# Mutating an antibody against a Kribbella DUF2218 protein

The target is a DUF2218 domain-containing protein from Kribbella, possibly one domain of the full protein.

Target sequence: MPALEAHVETPRADRYRSQLTSHLSHGPGGLQVVSESADELVVDLGTATWTIRSTPDHLILHLEADDPGALEQQSTRVAHRVEQLGRRDSLAVVWAAVG

Its site spans two helical stretches, around H23 and R81, and a loop running from H26 to L31, with E36 and L45 alongside. The binder is an antibody Fv, numbered sequentially along each chain.

Starting design: VH: EVQLQQSGTVLARPGASVKMSCKASGYTFNDLDMHWVKQRPGQGLEWIGTILVDFGLISYNQKFKGKAKLTAVTSASTAYMEVSSLTNEDSAVYYCTRSEFVTPWGMEYWGQGTSVTVSS VL: DVLMTQTPLSLPVSLGDQASISCRSSQSLVDSNGDTYLEWYLQKPGQSPKLLIYKASDRASGVPDRFSGSGSGTDFTLKISRVEAEDLGVYYCFQTLTTATFGGGTKLEIK

In silico complex, binder last:
């Protein structure tokens, strides 16, 4: 089960997760939410499952997919979206294999 | 500033298809949502669907599944909608409209509309 | 599917009057963060729609403060404190909690 995880250091992790919840879960183009809680959002990207968790000092991104090619493709898209949202804080997403 | 330029007026026959375009320009990234809205003459607005350009994922109003097909070419900042099996009910103005990821609430930018007339 | 019902269908006013437009959804438009996914649009004759209000009560950029949105859950109101000629047109509410649905529209017109 291929998976990637990134730990993005920020004192505003809760704020970023909340913004992602609003941007991704709802609106005309909202993604299918698998689960949602105070500190975690799980969404279905079709070819991958994206988990967004926040702690006081880290935004934690987890991607898993059955197909390694889909995992790599979605990891690039997820990183881009998060880095754009966090441009003011210079957020950088660096993926590591899980396992 | 963001601008949405839509393709020109279409005169079409019943049973044909039309593919219209919406080109975004300005200083924003091409990872924003693109929405499509239908308005028949003298009628209200109907949301057709939305494409998440960066993810390539599409959400359709169930009424328009199989009738409308949304696509995008991100390198060209252009979204497309194809409406198939045209009937008189498809005669309408079609708008593209856009929200931004940073301020995702609201369709802030609207194209000028593409008028489609279906006649025999 | 979320149904959106606007009343009235037509609202004749004199300039300077207060106007009030109602929108009702078939289910709550509030998410787990407490945000409300209700928007208002104005379409003037011959023009594309324009965003007035988002999150039920927040004015979009450049929208005069005579426009105010209120409501929660399923019942929403757009108020115009003093109607001006430029406010005439058709007003639509729009839900975006799950997919998206426009209301049927309310035409604001001079008596």

Every structure and binding outcome here is computed, not measured.

## 1. Heavy-chain 57 and light-chain 32

Problem: How do L to S at heavy-chain position 57 and S to I at light-chain position 32 affect affinity?

Solution: Predicted affinity decreases. Heavy-chain L57 originally rests against target L31, and light-chain S32 hydrogen-bonds to target E36. Serine offers less greasy surface and isoleucine has no hydroxyl, so either could hurt, but the mutant has no reliable pose to inspect.

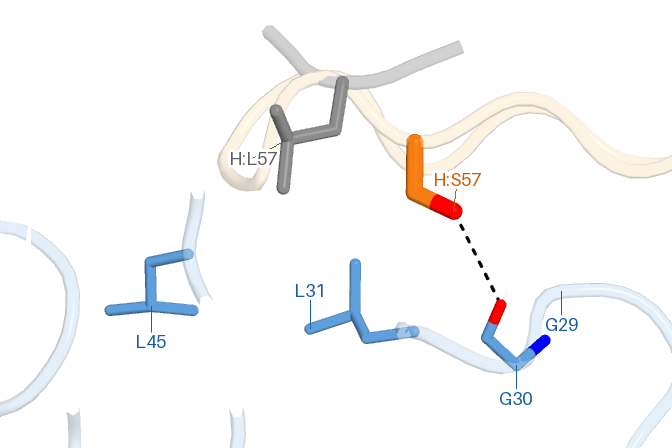
Heavy-chain L to S at position 57 near target L31 and L45, with the old side chain gray, the new one orange and the target blue. These views use one predicted model apiece and draw its polar contacts as dashes; a bond that most other predictions lack is treated as absent in the text.

## 2. Heavy-chain 55

Problem: With F to Y at heavy-chain position 55, would the binder hold on more firmly?

Solution: No, much less firmly, the prediction says. In CDR-H2, F55 lies against target L45, R77 and R81, and its backbone hydrogen-bonds to R77. The mutant cannot be placed confidently; perhaps this partly greasy niche cannot accommodate a hydroxyl.

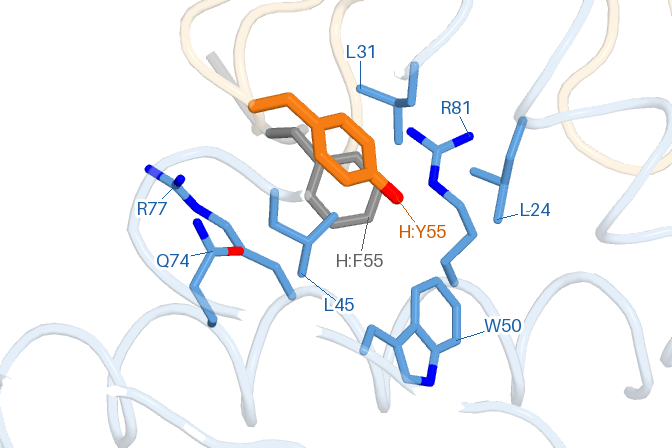
Heavy-chain F to Y at position 55 near target L45, R77 and R81.

## 3. Heavy-chain 99 and 102

Problem: Which binds more strongly, the best design so far or a mutant with S to T at heavy-chain position 99 and V to T at 102?

Solution: The mutant is predicted to be stronger, and both mutations carry forward. In CDR-H3, V102 only grazes target H23, whereas T102 meets target Q84 and L85, although heavy-chain F101 leaves L85. Threonine's hydroxyl and methyl may suit that polar and greasy pair. Position 99 makes no lasting contact either way, but could share the credit.

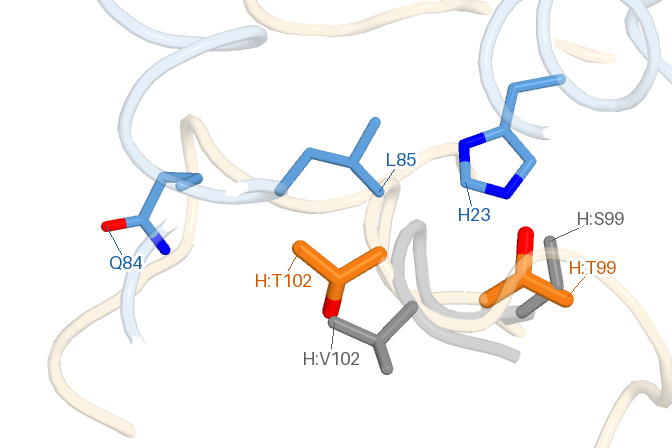
Heavy-chain S to T at position 99 and V to T at 102, with target H23, Q84 and L85.

## 4. Heavy-chain 104

Problem: P to F at heavy-chain position 104: keep or toss?

Solution: Toss; predicted binding worsens. Phenylalanine keeps proline's contact with target H23 and adds L85, but heavy-chain F101 loses its hydrogen bond to H23 and its contact with target R81. Proline's compact, rigid ring may help hold CDR-H3 in shape.

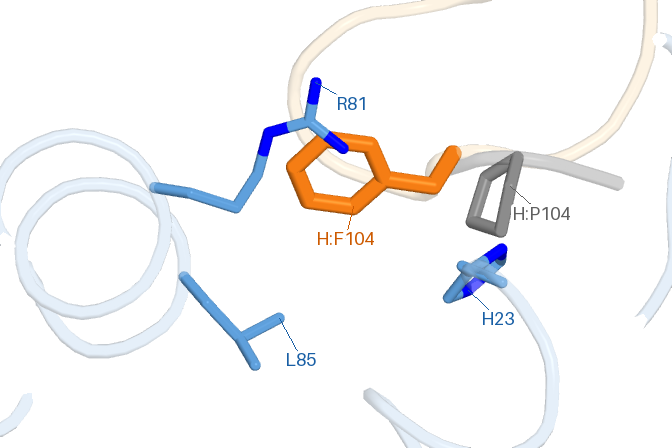
Heavy-chain P to F at position 104 near target H23, R81 and L85.

## 5. Light-chain 97

Problem: What does L to Y at light-chain position 97 do to affinity?

Solution: Predicted affinity increases, and the mutation stays. Both residues touch target H26 from CDR-L3 and hydrogen-bond to it through their backbone. An aromatic ring may fit histidine better, though the unchanged contacts cannot establish that.

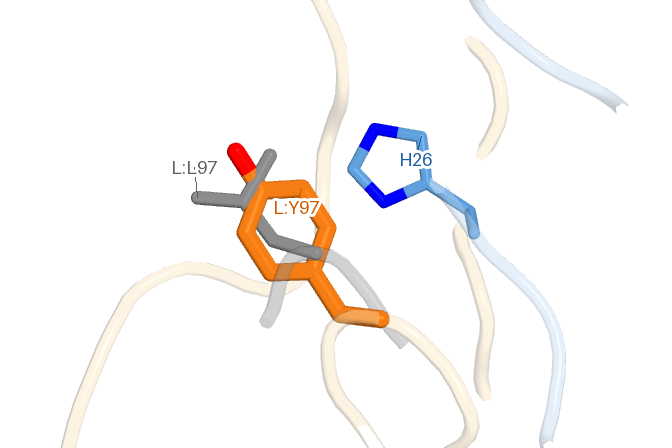
Light-chain L to Y at position 97 beside target H26.

## 6. Heavy-chain 57 and 101

Problem: Would L to M at heavy-chain position 57, with F to L at 101, give a firmer hold?

Solution: No, the modelled hold loosens. L57 now touches target L45, and methionine adds target L31. However, F101 contacts target L20, H23, L24 and R81, with a backbone hydrogen bond to H23, while L101 touches only Q84. That loss seems the likelier cause, though the mutations are not separated.

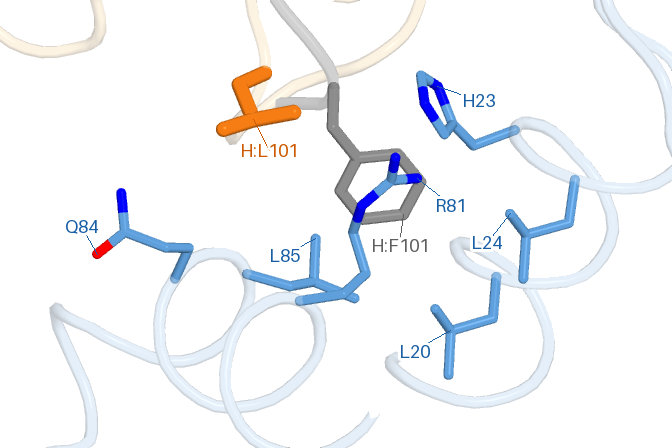
Heavy-chain F to L at position 101 near target L20, H23, L24, R81 and Q84.

## 7. Heavy-chain 52

Problem: How does L to Y at heavy-chain position 52 rank against the best design so far?

Solution: The mutant is predicted to be weaker. Leucine sits against target G29 and L31; tyrosine keeps only L31. The pose shifts, and heavy-chain T50 stops packing against target P28 and G29. The ring may be too bulky beside this loop.

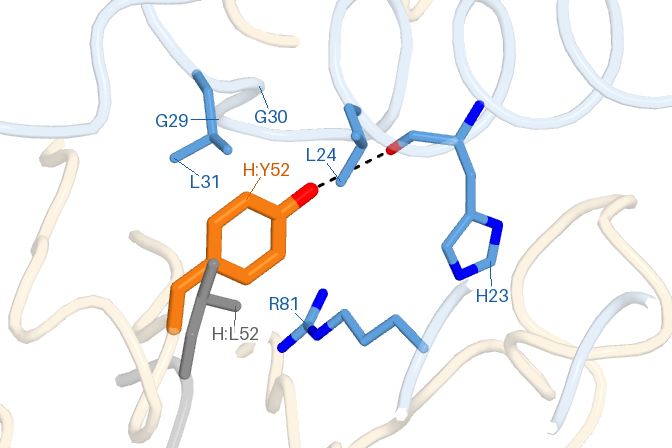
Heavy-chain L to Y at position 52 near target G29 and L31.

## 8. Light-chain 37

Problem: Is Y to F at light-chain position 37 one to keep or toss?

Solution: Keep; predicted binding improves, making this the best design so far. The CDR-L1 ring stays against target H26 but gives up its hydrogen bond to target S22. The contacts do not explain the gain, though a hydroxyl's bond does not always repay the cost of shedding water.

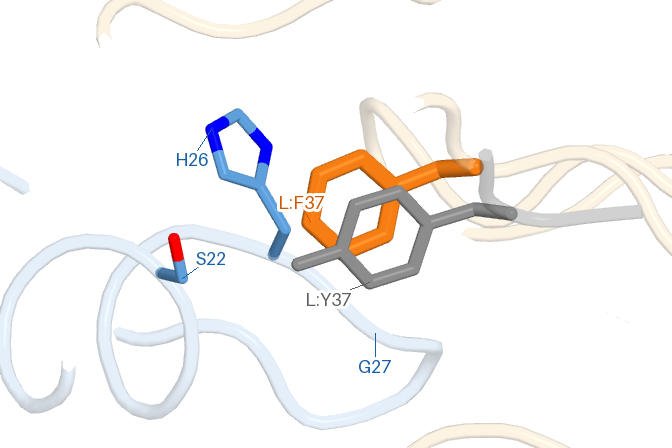
Light-chain Y to F at position 37 near target S22 and H26.

## 9. Heavy-chain 104

Problem: With light-chain Y97 and F37 in place, how does P to F at heavy-chain position 104 affect affinity?

Solution: Predicted affinity falls sharply. Phenylalanine again adds target L85 to H23, and heavy-chain F101 again loses its hydrogen bond to H23 and contact with R81. The pose also shifts, and heavy-chain T102 leaves target Q84. The new contact apparently costs its neighbours too much.

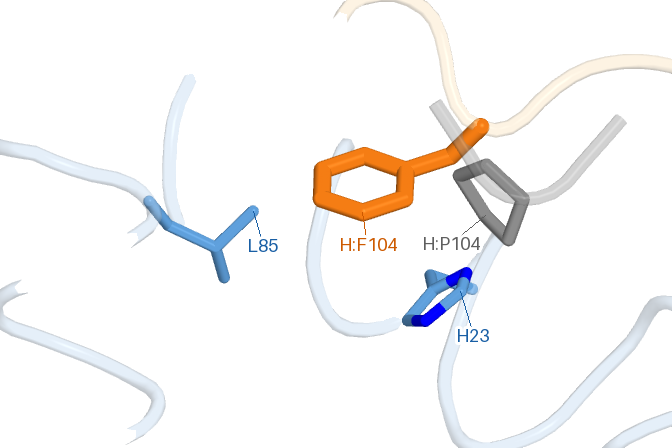
Heavy-chain P to F at position 104 near target H23 and L85, with the old binder laid onto the new pose.

## 10. Heavy-chain 101 and light-chain 32

Problem: Would F to R at heavy-chain position 101 and S to R at light-chain position 32 tighten the grip?

Solution: No, the predicted grip is far weaker. Light-chain R32 turns a hydrogen bond with target E36 into a salt bridge and touches target S37. But heavy-chain R101 abandons target H23 and R81, landing near target R87. Lost packing and repulsion between positive charges plausibly outweigh the new bridge.

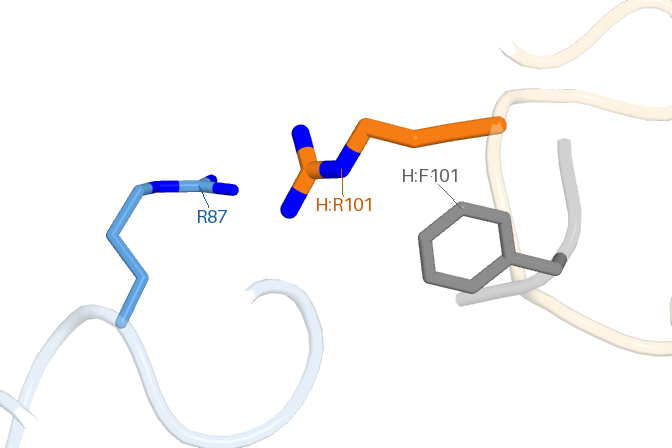
Heavy-chain F to R at position 101 near target R87, with the old binder laid onto the new pose.

## 11. Heavy-chain 101

Problem: Which binds more strongly, the best design so far or a mutant with F to Y at heavy-chain position 101?

Solution: The best design so far, by a wide predicted margin. F101 leans on target R81 and hydrogen-bonds to H23 through its backbone. Tyrosine yields no trustworthy pose, suggesting that even one extra hydroxyl fits poorly here.

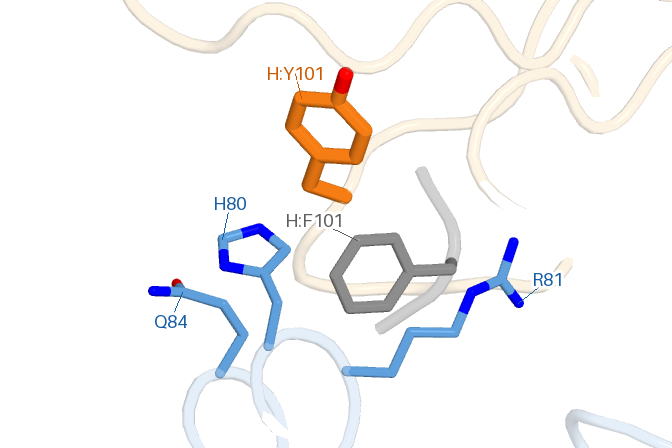
Heavy-chain F to Y at position 101, laid onto the earlier pose near target H80, R81 and Q84.

## 12. Heavy-chain 101 and light-chain 97

Problem: F to A at heavy-chain position 101, plus Y to R at light-chain position 97: keep or toss?

Solution: Toss; predicted binding is far worse. The mutations remove the rings facing target R81 and H26, respectively. Either loss could matter, and no dependable pose emerges to distinguish them.

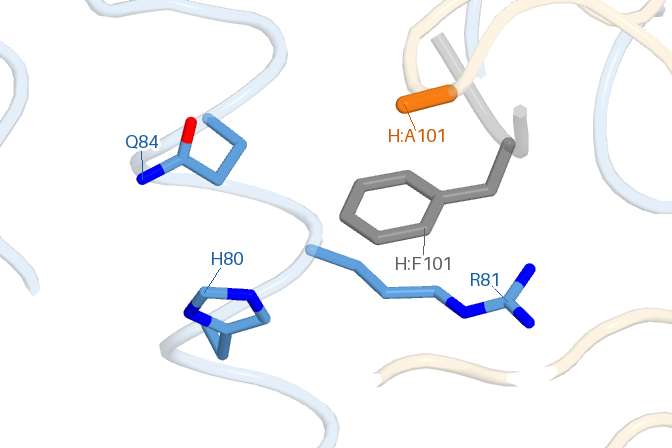
Heavy-chain F to A at position 101, laid onto the earlier pose near target H80, R81 and Q84.

## 13. Heavy-chain 52

Problem: Now that light-chain F37 is present, what does L to Y at heavy-chain position 52 do to affinity?

Solution: Predicted affinity drops steeply. Tyrosine again keeps target L31 and loses G29. Heavy-chain F55 gains L31 and heavy-chain S59 gains G29, without rescuing the mutant. Leucine seems the better shape here.

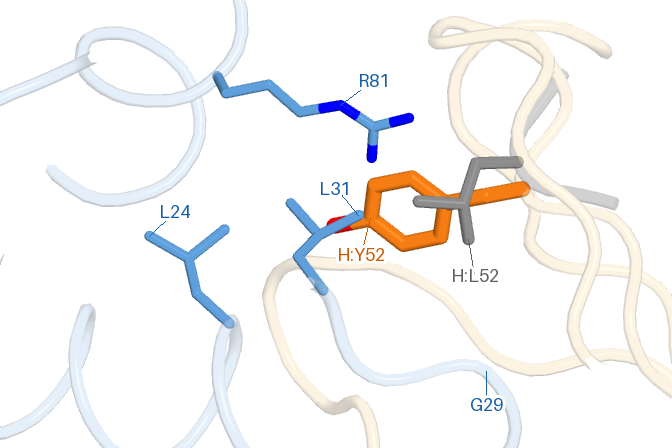
Heavy-chain L to Y at position 52 beside target G29 and L31.

## 14. Heavy-chain 54 and light-chain 37

Problem: With D to Q at heavy-chain position 54 and F to Q at light-chain position 37, would the binder hold more firmly?

Solution: No, less firmly in the model. Heavy-chain Q54 hydrogen-bonds to target R81 and the R77 backbone, but cannot reproduce aspartate's salt bridge with R81. Light-chain Q37 still touches target H26, while light-chain D35 loses its bond to target S22. Losing the charge, the ring or both may be responsible.

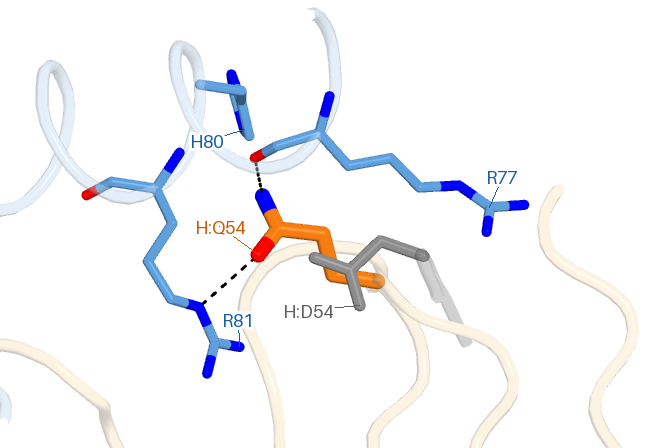
Heavy-chain D to Q at position 54 near target R77, H80 and R81.

## 15. Light-chain 96

Problem: Where does T to F at light-chain position 96 rank against the best design so far?

Solution: Far below it in predicted binding. Both residues touch target G27 and P28 and form a backbone-to-backbone hydrogen bond with G27. These contacts leave the drop unexplained, though a large ring may strain such a close approach.

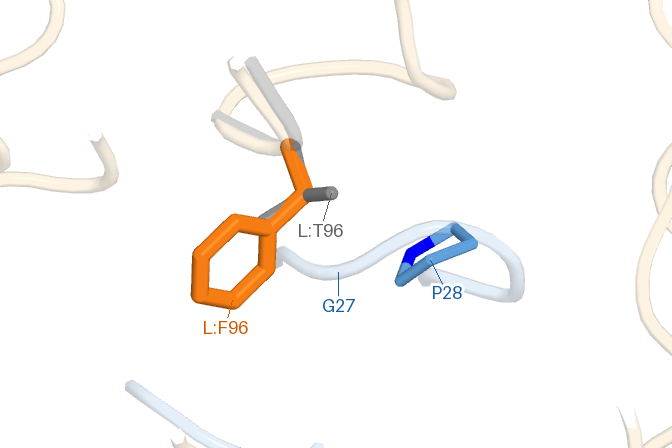
Light-chain T to F at position 96 beside target G27 and P28.

## 16. Heavy-chain 50 and light-chain 96

Problem: Keep or toss T to F at heavy-chain position 50, together with T to R at light-chain position 96?

Solution: Toss; predicted binding worsens greatly. Heavy-chain F50 still touches target P28 and G29. Light-chain R96 keeps P28 and the backbone bond to G27, but stops packing against G27. The pose shifts and heavy-chain L52 loses target G29 and L31, suggesting that one or both larger residues crowd the loop.

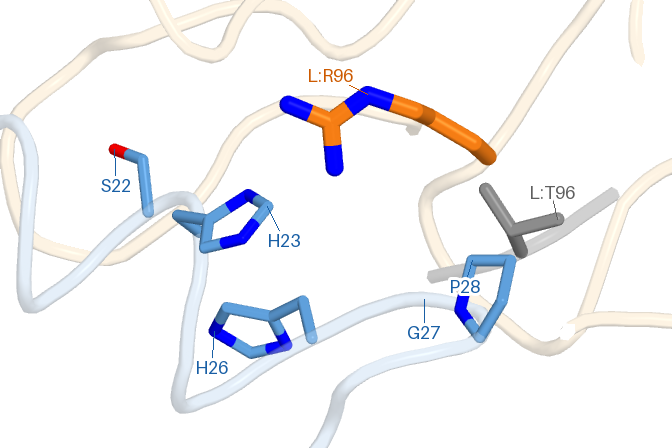
Light-chain T to R at position 96 near target H26, G27 and P28.

## 17. Heavy-chain 54 and 101

Problem: How do D to G at heavy-chain position 54 and F to L at 101 affect affinity?

Solution: Predicted affinity decreases greatly. Glycine loses the salt bridge to target R81 and the backbone bond to R77, scarcely reaching either. This time L101 retains the H23 hydrogen bond and R81 contact. That points toward the missing aspartate, without clearing leucine.

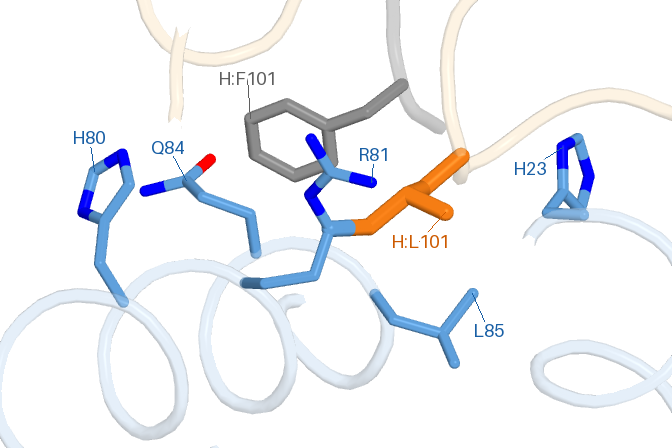
Heavy-chain F to L at position 101 near target H23, R81 and Q84.

## What this target wants

The best design overall comes from mutant 8. It carries heavy-chain S to T at position 99 and V to T at 102, plus light-chain L to Y at 97 and Y to F at 37. It is predicted to bind far better than the start, with moderate confidence in the interface.

Final design: VH: EVQLQQSGTVLARPGASVKMSCKASGYTFNDLDMHWVKQRPGQGLEWIGTILVDFGLISYNQKFKGKAKLTAVTSASTAYMEVSSLTNEDSAVYYCTRTEFTTPWGMEYWGQGTSVTVSS VL: DVLMTQTPLSLPVSLGDQASISCRSSQSLVDSNGDTFLEWYLQKPGQSPKLLIYKASDRASGVPDRFSGSGSGTDFTLKISRVEAEDLGVYYCFQTYTTATFGGGTKLEIK

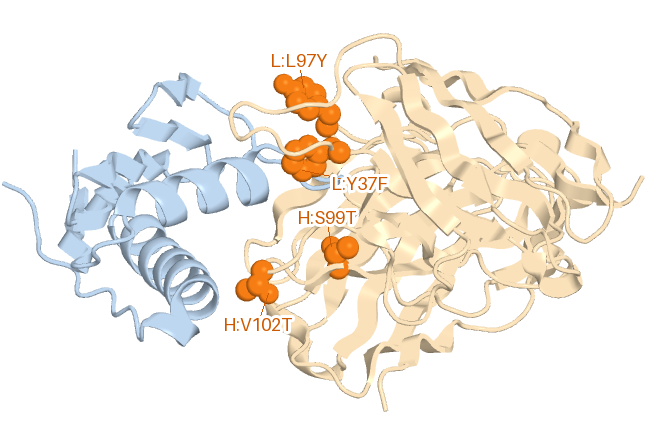
The final complex, with the target pale blue, the binder pale orange and side chains that differ from the start as orange spheres.

Around target R81, the predictions favor phenylalanines at heavy-chain 55 and 101, with negative charge from heavy-chain D54; heavy-chain D33 adds another salt bridge. In CDR-H3, they favor proline at 104 against target H23 and the threonine pair at 99 and 102, the latter facing target Q84 and L85.

Along the target loop, they favor aromatic light-chain F37 and Y97 against H26, and modestly sized light-chain T96 and heavy-chain T50 and L52 against G27 through L31.

The predictions disfavor tyrosine at heavy-chain 52, 55 or 101 and phenylalanine at heavy-chain 104 or light-chain 96. Every mutant replacing heavy-chain D54 or F101 also fares worse, though most carry a second mutation. Here, an added contact is no guarantee of better predicted binding, especially when it displaces existing ones.